Engineer: How does a nanobody grip a largely helical surface that mixes exposed hydrophobic side chains with many acidic ones? The target is the replicative DNA helicase of Amphritea atlantica, possibly just one domain.

Target sequence: MTMKPPLYDEIHQLALDIVNASAAEDQRSIWSAYHDLELLCKSAEVNGQSHPFHWKTLADFTTAASAALNIYKKALNSAEQYDLVKYVASIKIAMAELYAEAGDSEKGVMIAKEANEAAKLTSDLELKREISEFLLQHS

Starting nanobody: QVQLAESGGGLVQPGGSLRLSCSASGGTSRRFFMGWYRQAPGKQRELVASIFYTFRFFTNYADSVKGRFTISRDNVEKRVYLEMNNLKPEDTAVYYCNAFVGRDTYWGQGTQVTVSS

Co-folded model of the target and the binder:
């Protein structure tokens, strides 16, 4: 796959729409942009254009931890299917942080260790540093 | 509850530089979408720069600051920075740090930047 995810500009614009609506404290516009983002993710999946960037972005904007984790799992499945190791590591550390926040530090550490193994296959020093710091704080 | 604290504001001459810092504490440790907004007297609050992290950092800038301002972020220290160069009188405003976790919005109390000769 190429460097730029399918629908990159559309996903990025919807993320900015959520941010701008949130800054304006416009709950209706927040819901509308979030819903449009969800629809775009689903449409991309139906059209064979799914990419972990899509679902991860939706999960990042999902407030309820259990819902966000379910969406992160969708992103993770896509990242693993396409062997996108940097995405795998990035998604797993985000999930680990959510588990720890929810009081399940044991699960968080387990998934962060998996993120660490995936990150070894990358050259992303900042991602590796982030994962290592999480493991130090929670082990 | 996420708490945001800005620092680095002040008085500077036109053409000068300032570096703003924002730290996040409390609440969730999940990644933040963070940005800087500003509000000049008699004007609405406007986006200056934002930084979003998913796979890599994505930055966005208001047209009026492109090439002069740089936003950066340290995920481990949970800080966001705004490097402001070649400052102009029209950059005078209160600068606010802003963060999102999911769709929950958090604001700092603001730091004054004044560009005057």
């Amino acid at each position: 796959m190429t460097m730029k995810p399918p629908l990159y500009d559309e996903i990025h614009q919807l993320a900015l729409d959520i941010v701008n609506a949130s800054a304006a404290e416009d709950q209706r516009s927040i819901w509308s942009a979030y819903h449009d983002l969800e629809l775009l993710c689903k449409s991309a999946e139906v059209n064979g254009q799914s990419h972990p960037f899509h679902w991860k972005t939706l999960a990042d904007f999902t407030t309820a931890a259990s819902a966000a984790l379910n969406i992160y799992k969708k992103a993770l499945n896509s990242a693993e299917q396409y062997d996108l190791v940097k995405y795998v590591a990035s998604i797993k550390i985000a999930m680990a942080e959510l588990y720890a926040e929810a009081g399940d530090s044991e699960k968080g550490v387990m998934i962060a260790k998996e993120a660490n193994e995936a990150a070894k296959l990358t050259s992303d020093l900042e991602l590796k540093r982030e994962i290592s710091e999480f493991l130090l704080q929670h082990s | 509850q996420v708490q945001l604290a800005e620092s680095g504001g002040g008085l500077v001459q036109p053409g000068g530089s300032l570096r703003l810092s924002c730290s996040a504490s409390g609440g969730t440790s999940r990644r933040f979408f963070m940005g800087w907004y500003r509000q000049a007297p008699g004007k609405q609050r406007e986006l200056v720069a934002s930084i979003f992290y998913t796979f890599r950092f994505f930055t966005n800038y208001a047209d009026s600051v492109k090439g002069r301002f740089t936003i950066s972020r340290d995920n481990v220290e949970k800080r966001v920075y705004l490097e402001m160069n070649n400052l102009k009188p029209e950059d005078t405003a209160v600068y606010y740090c802003n963060a999102f976790v999911g769709r929950d919005t958090y604001w700092g109390q603001g730091t004054q930047v004044t560009v005057s000769s």

Analyst: All structures here are computed, and every outcome is a model's assessment rather than a measurement. Numbering is sequential along each chain. Each round modifies the template, meaning the best design so far.

Engineer: The first round makes S29G in CDR1, Y53I and F55R in CDR2, and G102A in CDR3. What happens?

Analyst: It ranks far lower. Binder F55 originally rests against target Y87, so losing that ring may matter, but the variant has no reliable pose to explain the result.

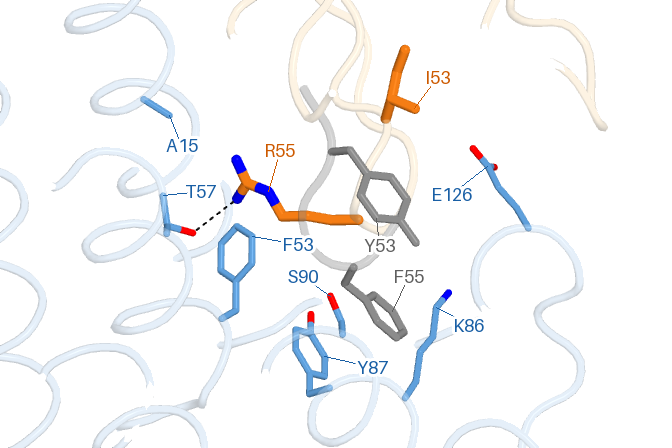
F55R and Y53I near target F53, Y87 and E126, with old side chains gray, new ones orange and target residues blue. These views use one predicted model apiece and draw its polar contacts as dashes; some don't hold up in repeat predictions, and the text doesn't count them.

Engineer: What about S29D, F58V and T105D?

Analyst: The ranking is essentially unchanged, so the starting design stays. Binder V58 only grazes target Y8 and H12, where phenylalanine lay against target Y8 and F53. Binder D105 hydrogen-bonds to target S22, but the pose shifts and a salt bridge to target E130 disappears. Gains and losses may cancel.

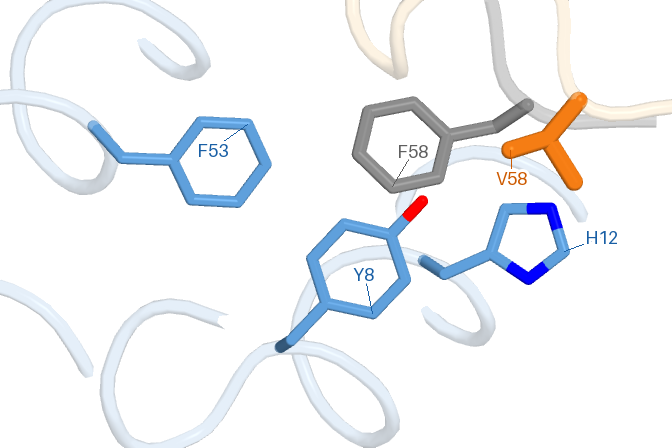
F58V beside target Y8, H12 and F53.

Engineer: And R30Q, F33L, Y53F and F58N?

Analyst: Predicted affinity decreases sharply. In the template, binder R30 hydrogen-bonds to the backbone of target A59 and T62, and binder F33 covers target V19. Without a dependable new pose, the cause remains open.

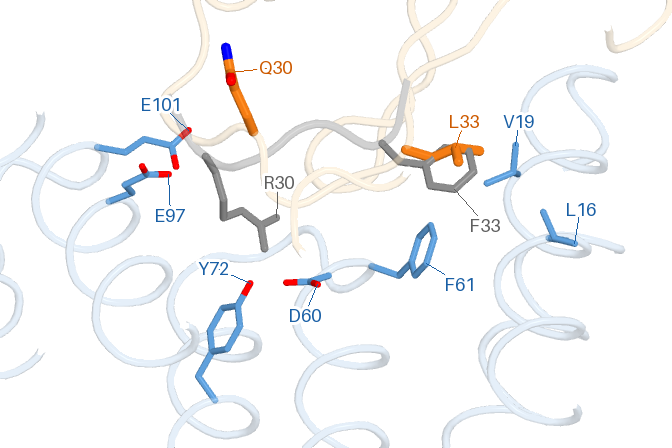
R30Q and F33L, laid onto the earlier pose, near target V19, D60 and F61.

Engineer: How do F32L in CDR1 and F100L in CDR3 fare?

Analyst: The pair ranks higher and becomes the template. Binder L100 keeps the contacts with target V19 and S22 and adds F61, suggesting that leucine fits this hydrophobic patch better. Neither side chain at binder position 32 makes steady contact, though an indirect effect is possible.

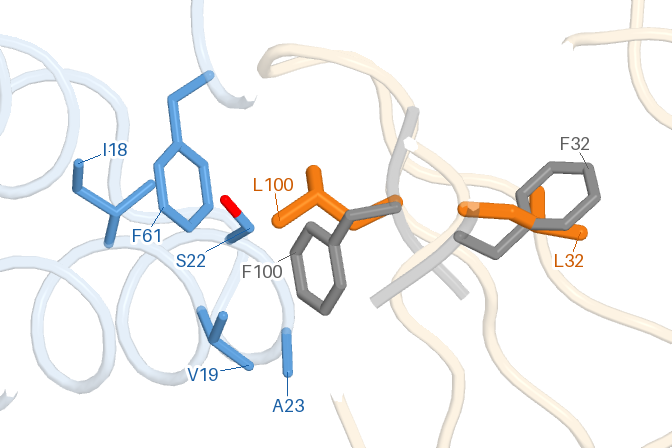
F100L and F32L with target V19, S22 and F61.

Engineer: Next come S29R, F33N and F58T.

Analyst: This variant is predicted to bind more tightly, and all three carry forward. Binder S29 only brushed target E97. Arginine reaches target T63's backbone, lies along L98 and forms a salt bridge with E101, plausibly suiting this acidic edge. However, binder positions 33 and 58 give up aromatic packing and the pose moves, so the credit is uncertain.

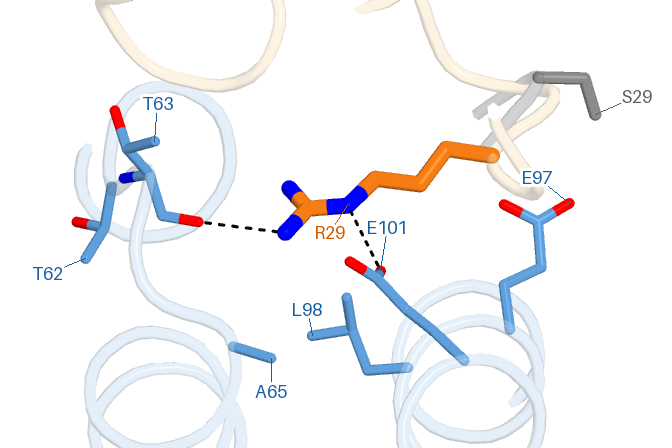
S29R near target T63, L98 and E101, with the old binder laid onto the new pose.

Engineer: What do T28K and F55Y do?

Analyst: They leave the ranking about level and are dropped. Binder K28 leans on target E101 without a salt bridge. The ring at binder position 55 leaves the patch around target H12 and F53 for K86 and Y87, apparently an even trade overall.

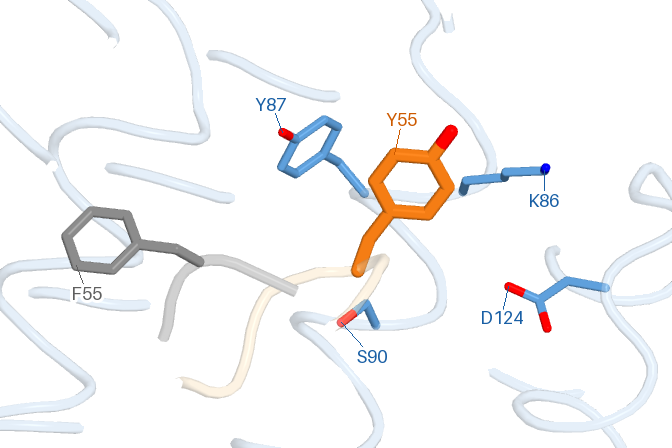
F55Y near target K86 and Y87, with the old binder laid onto the new pose.

Engineer: Take F52L and T54L in CDR2, with G102A and R103L in CDR3.

Analyst: Predicted affinity increases, giving a new template. Binder L52 keeps contact with target L16, while binder L54 exchanges a hydrogen bond to target D60 for packing on H12, A15 and F53. Binder A102 settles against target F61, T62 and T63, which glycine hardly reached. Binder L103 retains arginine's packing on target I30, Y34 and F61 without burying a charge. Better nonpolar fit is a likely explanation, though no substitution is isolated.

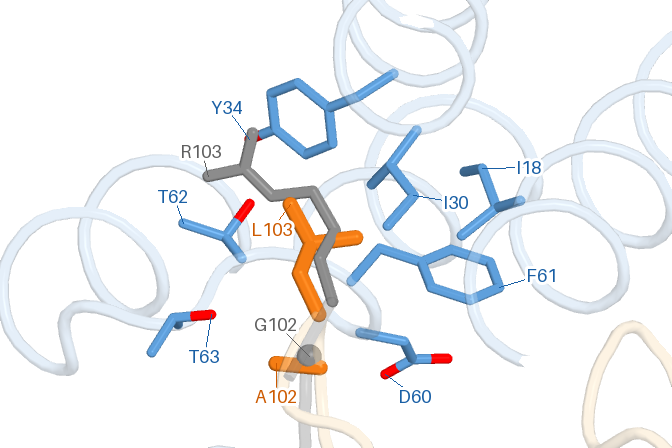
R103L and G102A among target I30, Y34, F61 and T63.

Engineer: How about R29H, Y53N, L100K and T105Q?

Analyst: That design is far inferior by the score. Binder H29 moves to target E97 and E130, abandoning arginine's backbone hydrogen bonds and E101 salt bridge. Binder K100 loses target F61 and puts a charge beside V19. Both could be costly.

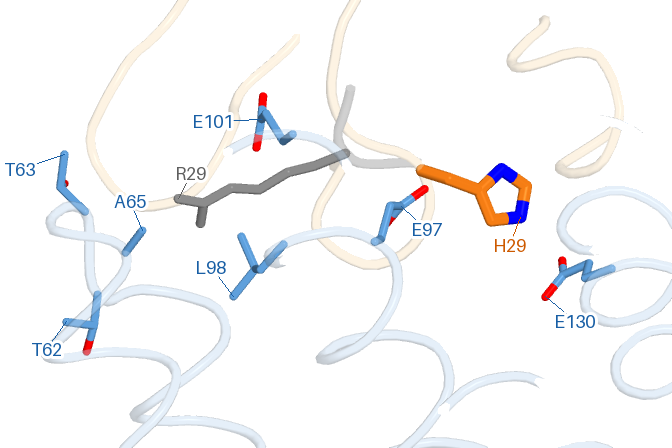
R29H near target T62, T63, E97 and E101.

Engineer: And T28E, R31L, R56K and D104N?

Analyst: This set is superior by the score and is kept. Binder T28 touched target E101, whereas glutamate also reaches A100 and hydrogen-bonds to H138. R31L sacrifices a salt bridge to target E130 but removes a positive charge near target K56, although binder R30 now approaches that lysine. Binder K56 and N104 make only glancing contact. The contacts only partly explain the gain.

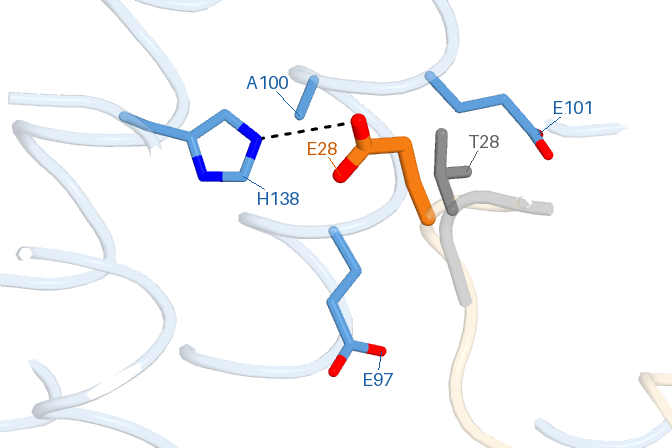
T28E beside target A100, E101 and H138.

Engineer: What comes of L100D and T105L, both in CDR3?

Analyst: Binding is predicted to be much weaker. Binder D100 hydrogen-bonds to target S22 but gives up V19 and F61, and the pose shifts. Binder L105 adds contact with target A23 but loses threonine's hydrogen bond to the S22 backbone. Aspartate probably suits that nonpolar patch poorly.

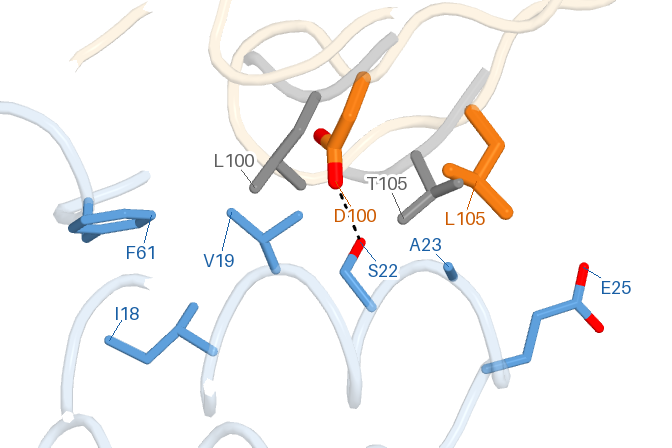
T105L and L100D near target V19, S22, A23 and F61.

Engineer: Suppose the substitutions are R30D and A102L.

Analyst: The design ranks lower. Binder R30 forms salt bridges with target E97 and E130, and aspartate instead faces them with like charge. Binder L102 keeps target T63 but loses F61. Repulsion and extra bulk may both contribute.

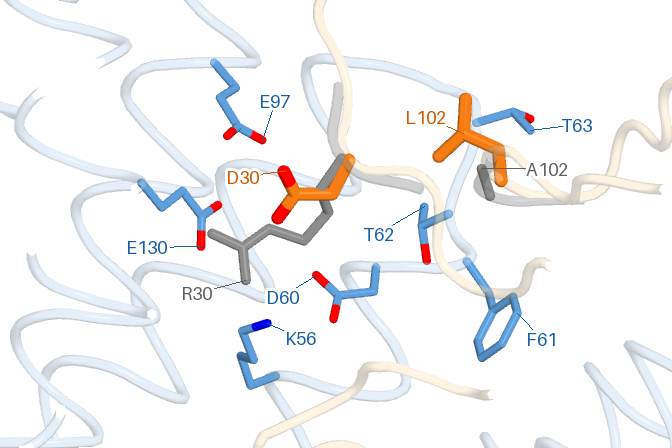
R30D and A102L with target F61, T63, E97 and E130.

Engineer: Then L32D, F57Y and A102K?

Analyst: Predicted affinity falls steeply. Binder L32 by now sits against target D60 and F61, while aspartate scarcely reaches D60. Binder K102 adds hydrogen bonds to target Y72 and the A59 backbone, but binder R29 loses its bonds to A59 and T62, so the lysine may displace it. Either ring at binder position 57 contacts target E126.

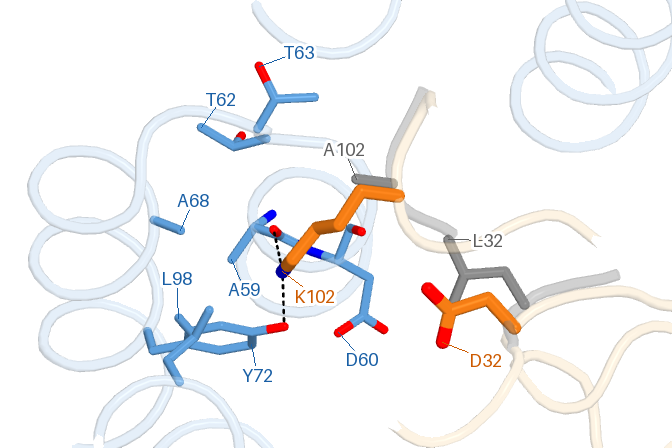
A102K and L32D near target A59, D60, T62 and Y72.

Engineer: How does a round with L32F, L100I and T105K compare?

Analyst: It ranks much lower. Binder F32 and I100 both lose the leucines' contact with target F61. Binder K105 trades a hydrogen bond to target S22 for a salt bridge with E25, which does not rescue the design. Shape seems to matter as well as hydrophobicity.

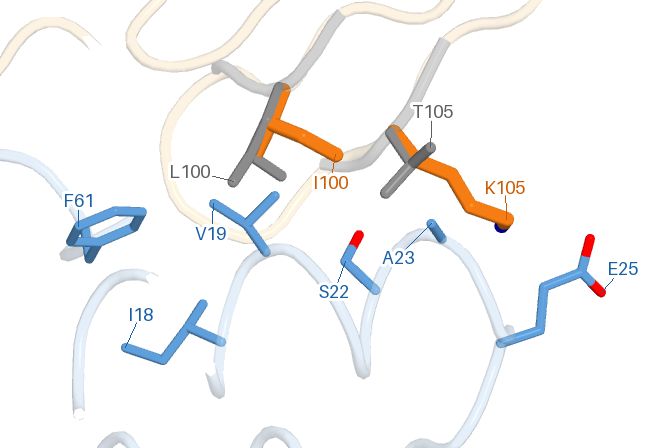
T105K and L100I beside target V19, S22, E25 and F61.

Engineer: What about R29F, L52F, L54P and L100K?

Analyst: The variant is predicted to bind far more weakly, with no trustworthy pose. Phenylalanine cannot supply binder R29's side-chain hydrogen bonds, and both replaced leucines at binder positions 54 and 100 touched target F61. Any of these losses could be responsible.

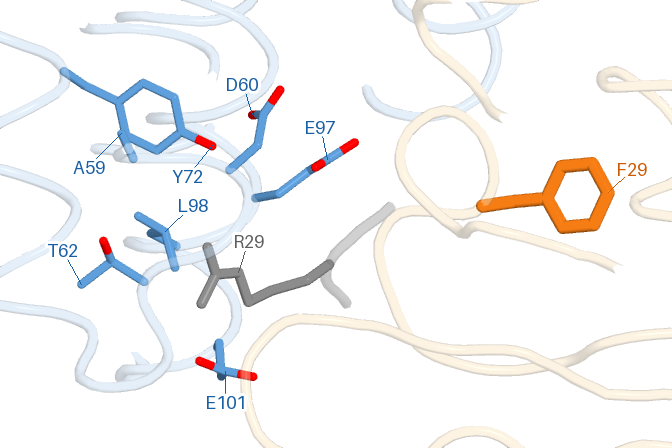
R29F, laid onto the earlier pose, near target A59, T62, L98 and E101.

Engineer: And R30Y, L52V, Y53P and L54M?

Analyst: The result is inferior by the score. Binder Y30 keeps a backbone hydrogen bond to target E97 but loses both salt bridges. Binder V52 gains packing on target V19, while binder M54 lets go of target F53. As with R30D, losing the positive charge may hurt.

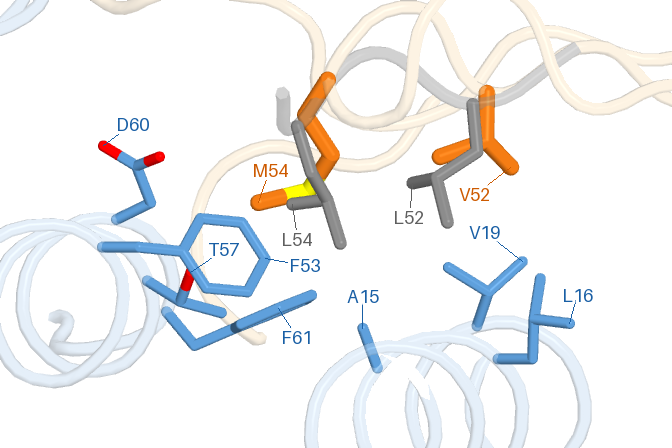
L54M and L52V near target V19, F53, T57 and F61.

Engineer: Which design comes out best overall?

Analyst: The template from round nine, which also inherits rounds four, five and seven. It ranks far above the start and has a confidently predicted interface, though real binding is unknown.

Final nanobody: QVQLAESGGGLVQPGGSLRLSCSASGGERRLLNMGWYRQAPGKQRELVASILYLFKFTTNYADSVKGRFTISRDNVEKRVYLEMNNLKPEDTAVYYCNALVALNTYWGQGTQVTVSS

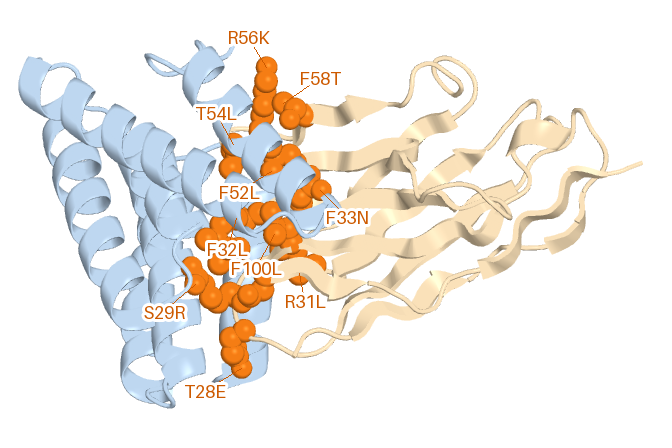
The final complex, with the target pale blue, the binder pale orange and side chains that differ from the start as orange spheres.

Engineer: So what does this target want from a binder?

Analyst: The predictions favor nonpolar side chains around target F61: leucine at binder positions 32, 54, 100 and 103, and a small alanine at 102. They favor arginine at binder 29, against the target's A59, T62 and T63 backbone, and at binder 30, between target E97 and E130. At the edges, binder E28 hydrogen-bonds to target H138 and binder T105 to target S22, while binder 55 offers a ring to target Y87.

Lower-ranked designs suggest avoiding charge at binder 32 and 100, bulk at 102, and loss of either arginine. Because substitutions always come in groups, these preferences remain inferences.